Scientist: The target is a tetratricopeptide repeat protein from Pseudomonadota: MALDPAQLGQAIAYLERGDWRAAHEIVQKDENSALACWAHGIVHLMEGDLSNARYWYREAGRPFPSDPSVNAELGALRAAARDQ

The starting design is a 93-residue minibinder: SEKELVEEAIKLLKLMAAETKSEDDKKALEETVKLIEAGGKNGHDALLAAAKNNEFNQVVDRVAEEFAGDPKQAAVVQEFEKIQNAVLKKYAH

Structure prediction before any mutation:
């Protein structure tokens, strides 16, 4: 089922605190929306699982960074989420 | 079907190899096509192995960046990436 903006904001807040496990519990509920998939990809960047990170970046329609920075990706995601 | 995914993947990889400018990346794409074709009935397994391989995915990422400025070229890579995810779907978390 699709995350609403408050749920997406919670996932982003968990990622901003480094708690990728809590963020994963939220984003795994929405396998289809672009922002949820992007957040899901960042979960796996933070975890260090590049294969899963690439999978979810592709589902999100986002280019996978050649030199991944979790903080840069989180900043971009937070900005995109505000525009919703 | 798996057969249709493999056939389309080969087509798209050949298009990428034909137009990418890096000789090393062109060679990596061509070698991957050879591995998938050599698999015969097991071509889907070869495609799955490539989809999990980090060095191969780095080639795809470079080609995606190279092709981003031309919508026709970008579509080729995007369709190939969709096939990668289709074969990886049951392993995603």

Where do they meet?

Colleague: At a mostly helical site. Binder helices 4 and 5 face target R54, Y55, R58 and E59, while the backbone of the binder's terminal H93 hydrogen-bonds to target H40, H44, N52 and W56. All structures and outcomes here are computed predictions, plausible but untested by experiment.

Scientist: What do the binder mutations K41E and Q84L do together?

Colleague: Predicted affinity rises, so both are kept. Loop residue 41 makes no lasting target contact either way. On helix 5, L84 gives up glutamine's hydrogen bond to target R58 and only grazes it, while binder D61 and E81 gain salt bridges to that arginine. Neither mutation can be credited alone.

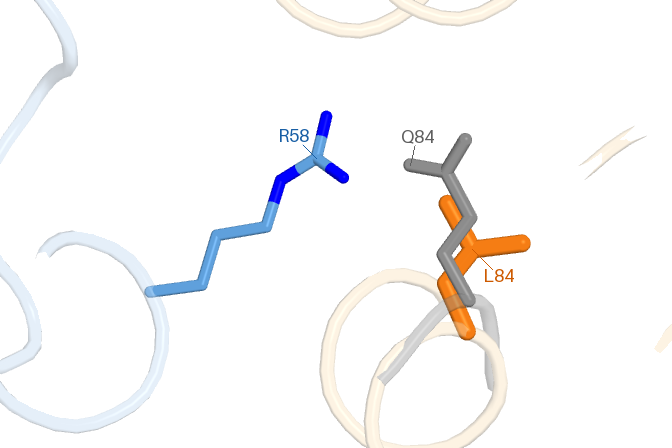
Q84L beside target R58, with the old side chain gray, the new one orange and target residues blue. Each close-up shows one of several predicted models, with close polar atoms joined by dashes; some don't hold up in repeat predictions, and the text doesn't count them.

Scientist: What about E81D with A92F?

Colleague: They are predicted to diminish binding sharply. D81 keeps the salt bridge to target R58. In the terminal loop, F92 extends alanine's contact with target Y55 to S51 and N52, but binder H93 loses some contacts with N52, and D61 its bridge to R58. The ring may crowd the tail.

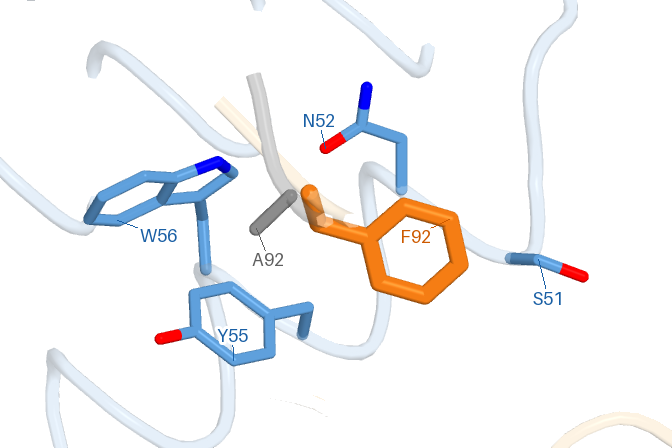
A92F with target S51, N52, Y55 and W56.

Scientist: And E81Q alone?

Colleague: This is expected to be a stronger binder, and becomes the best design so far. Q81 still lies against target R58 without the salt bridge, and binder D61 gains contact with target F64. Position 81 apparently needs no negative charge.

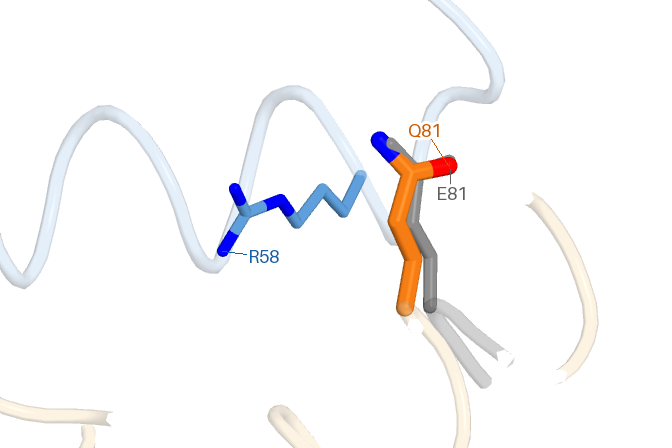
E81Q beside target R58.

Scientist: How does N54D, on helix 4, compare?

Colleague: Predicted affinity is essentially unchanged, so N54 stays. Its hydrogen bond to target R54 becomes a salt bridge, whose attraction may be offset by the cost of taking charged groups out of water.

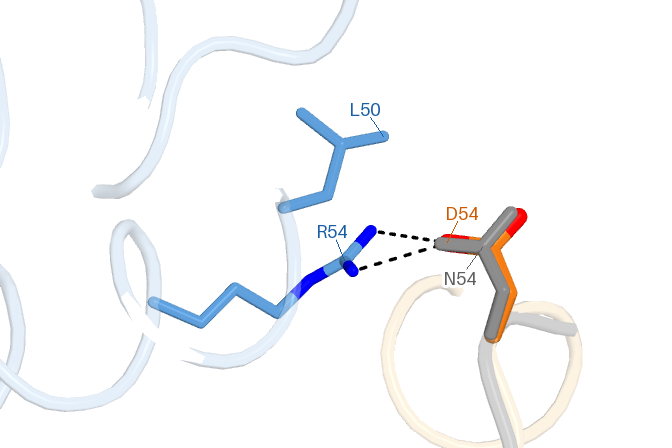
N54D with target L50 and R54.

Scientist: Suppose we combine N57Y and H93T?

Colleague: The variant is much less likely to bind, by the model. On helix 4, Y57 still touches target R54 but loses asparagine's hydrogen bond to R58. The T93 backbone keeps target H40 and N52, trading H44 and W56 for H24. Binder L88 also leaves target Y55. Either mutation could be responsible.

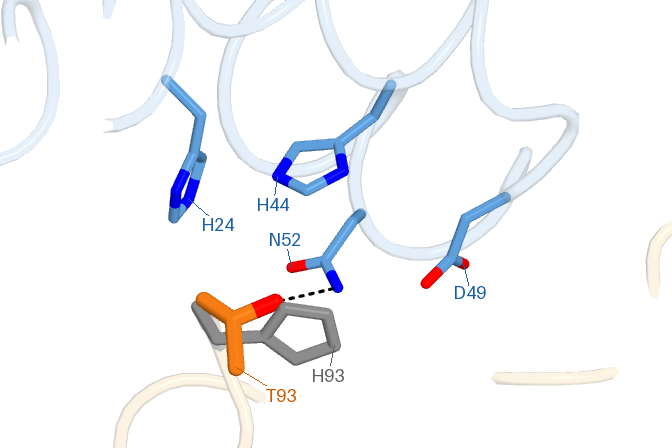
H93T with target H24, H44, D49 and N52.

Scientist: What happens with N57D and F80L?

Colleague: Predicted affinity falls steeply. D57 forms salt bridges with target R54 and R58, but binder D61 loses its bridges to both. Position 80, on helix 5, has no stable target contact, so shrinking it might disturb the binder's own packing.

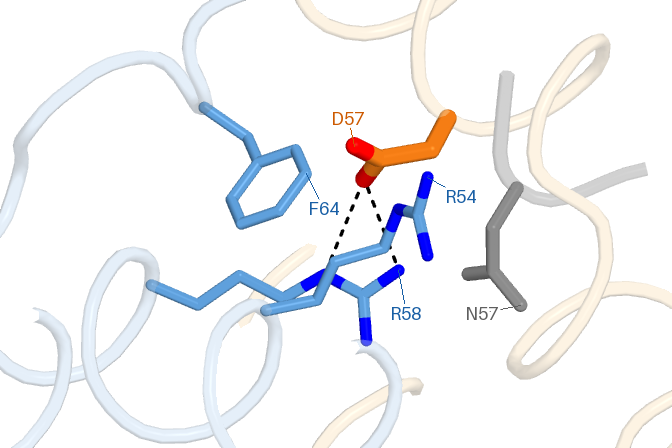
N57D with target R54, R58 and F64.

Scientist: And N57D paired with N85T?

Colleague: That is a far poorer predicted binder, and the model cannot place it reliably. On helix 5, N85 had touched target Y55 and hydrogen-bonded to its backbone and to E59. A shorter, branched threonine may miss those partners, though its effect isn't isolated.

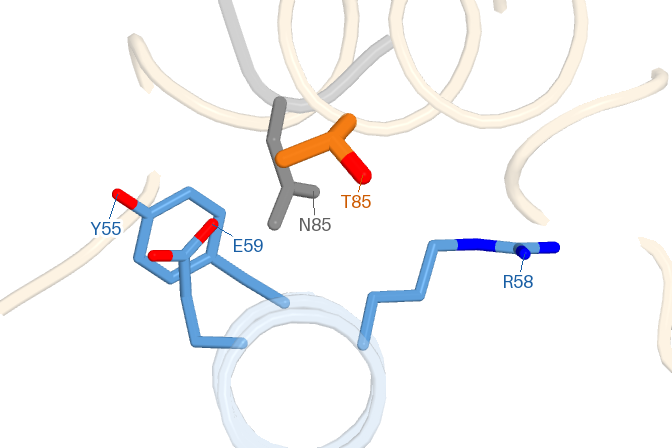
N85T with target Y55, R58 and E59.

Scientist: What do N57Q and Q81R give?

Colleague: A much weaker binder is expected. Q57 preserves asparagine's contacts, and R81 stays against target R58 while hydrogen-bonding to the backbone of target R62. Binder D61 loses its bridge to R58. Adding positive charge among arginines may be costly, but the contacts don't settle it.

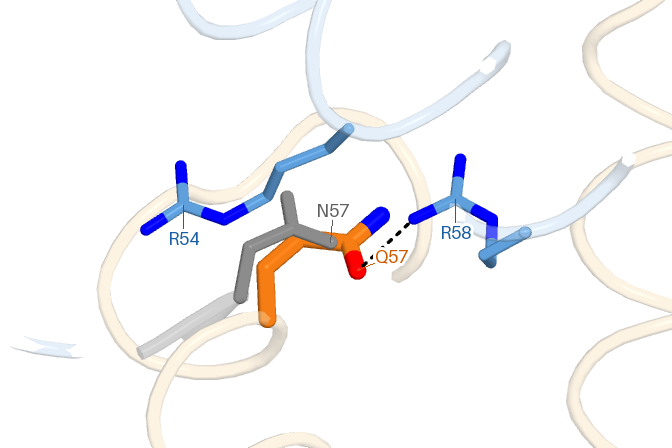
N57Q with target R54 and R58.

Scientist: How about N85F by itself?

Colleague: It is predicted to diminish binding greatly. The ring rests against target Y55 and R58 but cannot make the hydrogen bonds to Y55's backbone and E59. Binder N57 and D61 also lose their links to R58. This suggests the spot needs a compact polar group.

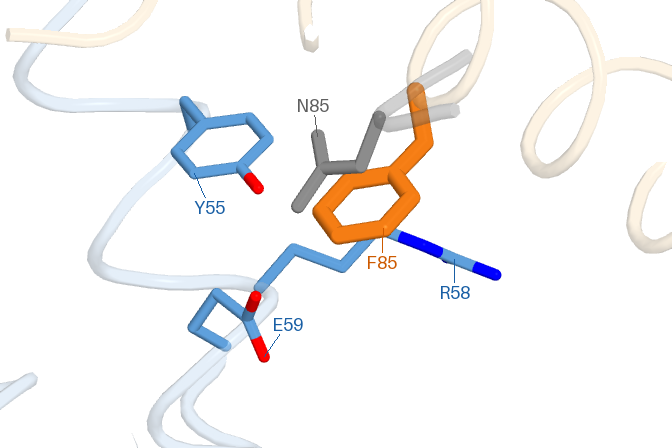
N85F with target Y55, R58 and E59.

Scientist: And N57K?

Colleague: Predicted affinity falls a long way, and no dependable binding arrangement emerges. Where asparagine touched target R54 and hydrogen-bonded to R58, lysine would probably be repelled by both.

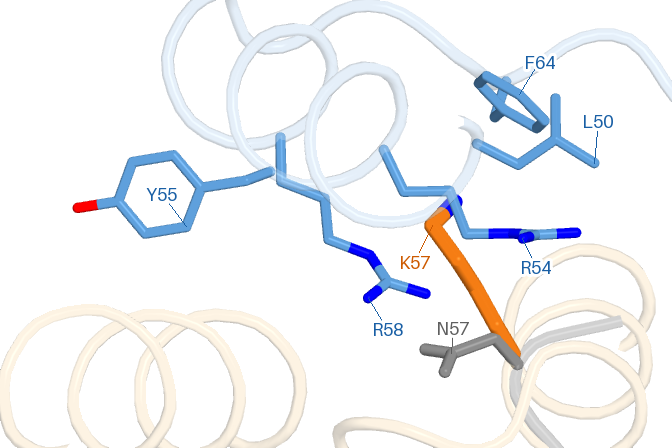
N57K, laid onto the earlier design's pose, with target L50, R54, Y55, R58 and F64.

Scientist: What about N57H with Q81E?

Colleague: By the model, that is far less likely to bind. H57 keeps contact with target R54 but loses the hydrogen bond to R58. The restored E81 touches R58 without a salt bridge, and binder D61 loses its own, leaving that arginine short of polar partners.

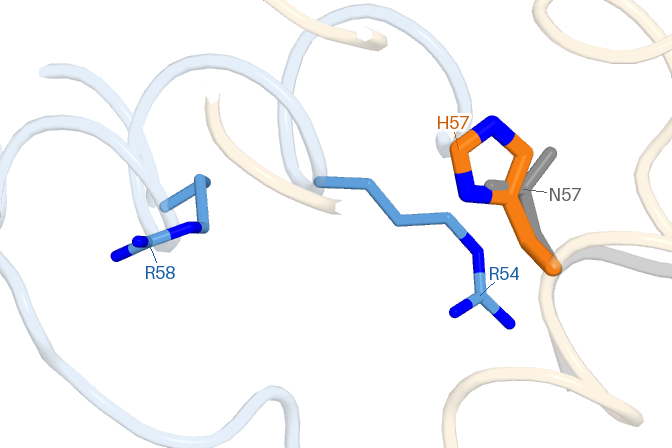
N57H with target R54 and R58.

Scientist: And N57D with Q81Y?

Colleague: The pair is predicted to boost binding, making this the best design so far. D57 still touches target R54 and turns the hydrogen bond to R58 into a salt bridge, while D61 loses its own bridge there. Y81 lies against R58, now joined by binder L84 and N85. Aromatic rings suit arginine's flat charged group, which may help. The earlier N57D variants may therefore have suffered from their companion mutations, though N57D is never tried alone.

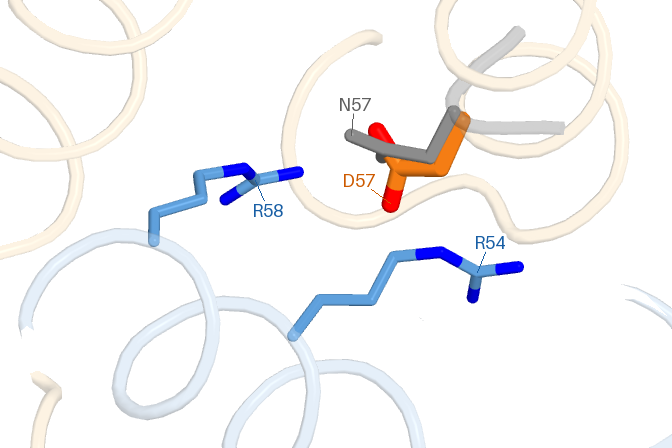
N57D with target R54 and R58.

Scientist: What does L88E do on helix 5?

Colleague: It makes a much poorer predicted binder, although E88 still touches target Y55 and adds a salt bridge to R58. Leucine probably covers the tyrosine ring better, without the cost of partly burying a charge.

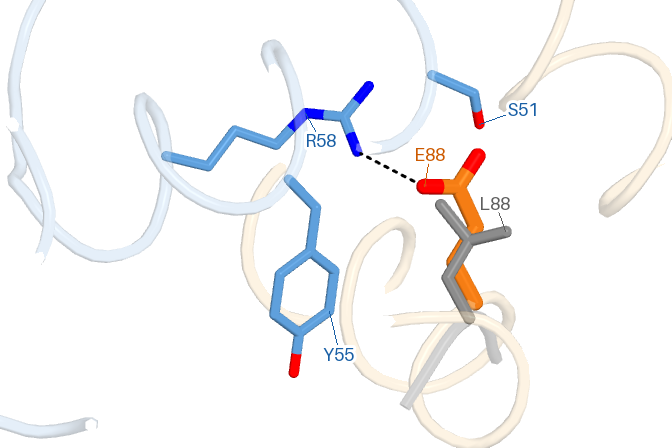
L88E with target S51, Y55 and R58.

Scientist: And K52F, on helix 3?

Colleague: Predicted binding holds about level, so K52 stays. Lysine only brushes target S51 and phenylalanine sits more fully against it, but a small polar serine presumably offers the ring little.

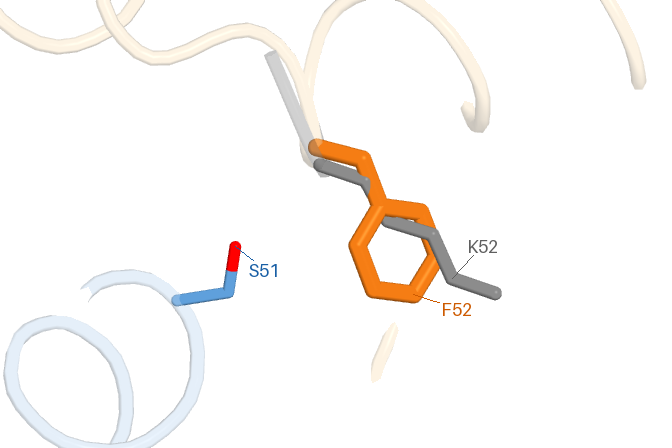
K52F beside target S51.

Scientist: How do N54P and H93Y fare?

Colleague: This is expected to be a weaker binder. P54 loses the hydrogen bond to target R54, and proline may strain helix 4. Y93 keeps the backbone hydrogen bonds, touches target H44 and swaps a side-chain bond to N52 for one to D49. Their separate effects are unknown.

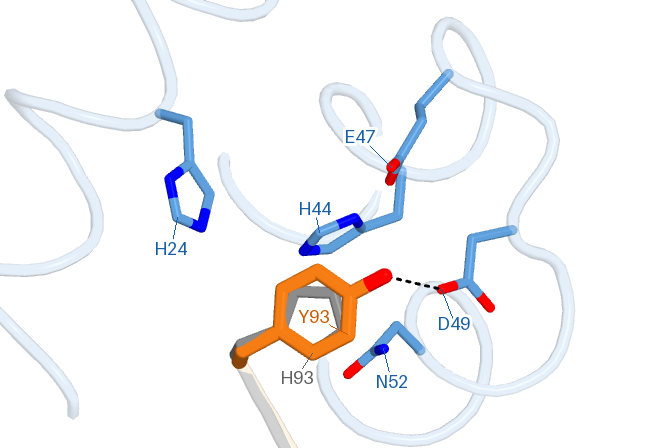
H93Y with target H24, H44, E47, D49 and N52.

Scientist: What about N85S with Y91I?

Colleague: Predicted affinity falls heavily, and the binder's placement becomes uncertain. Y91, on helix 5, had only skimmed target N52, whereas N85 hydrogen-bonded to target R58, E59 and the Y55 backbone. Serine's short reach is the likelier cause, though unproven.

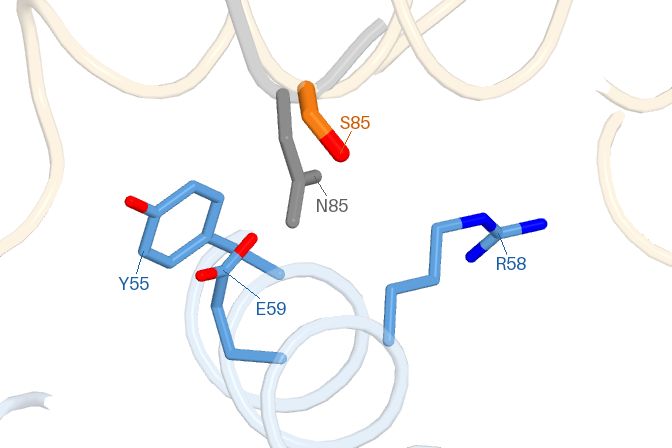
N85S with target Y55, R58 and E59.

Scientist: And D57E with L84K?

Colleague: They are predicted to diminish binding severely. The longer E57 still touches target R54 but loses the salt bridge to R58. K84 lies against R58 as leucine did, but brings a like charge close. Both changes plausibly hurt.

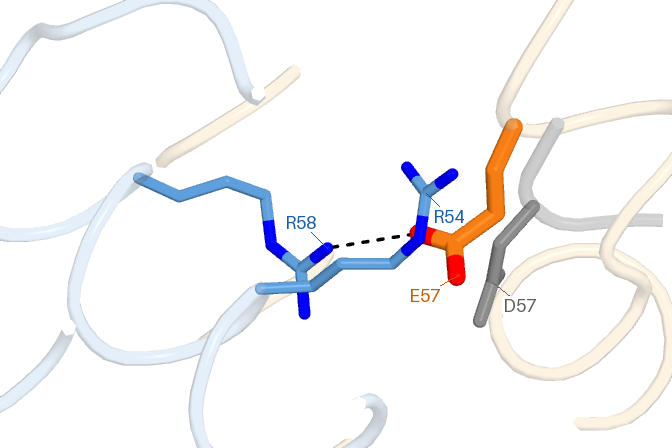
D57E with target R54 and R58.

Scientist: Which design comes out best overall?

Colleague: The one carrying K41E, N57D, E81Y and Q84L relative to the start. It is a far better predicted binder than the starting design, with a confidently modelled interface: SEKELVEEAIKLLKLMAAETKSEDDKKALEETVKLIEAGGENGHDALLAAAKNNEFDQVVDRVAEEFAGDPKQAAVVQEFYKILNAVLKKYAH

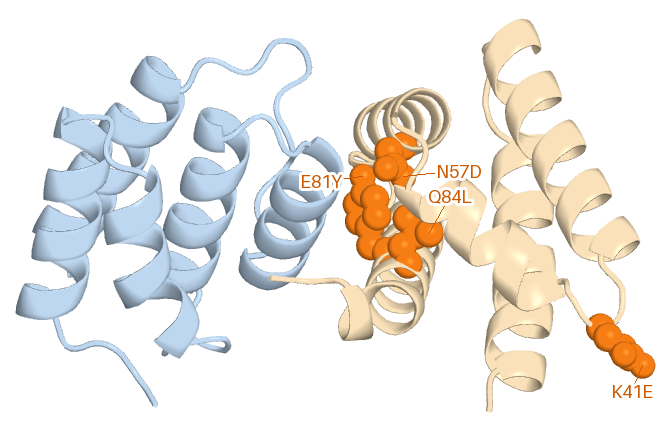
The final complex, with the target pale blue, the binder pale orange and side chains that differ from the start as orange spheres.

Scientist: So what does this target want from a binder?

Colleague: The predictions favor surrounding target R58 with a short acid at binder position 57 and uncharged side chains at 81 and 84, here tyrosine and leucine. Target R54 is met by binder D61 and by asparagine or aspartate at 54. Position 85 favors asparagine, which links target Y55, R58 and E59; every variant replacing it fares far worse.

Target Y55 favors nonpolar cover from binder L88 and a small A92. The best design also keeps binder H93, its backbone bonded to target H40, H44, N52 and W56, and F80, which may support the fold.

The predictions argue against positive charge near the target's arginines, an aromatic ring at 57 or 85, and an acid at 88, though some of that evidence comes from paired mutations. An extra salt bridge does not by itself raise predicted affinity; what it replaces seems to matter as much.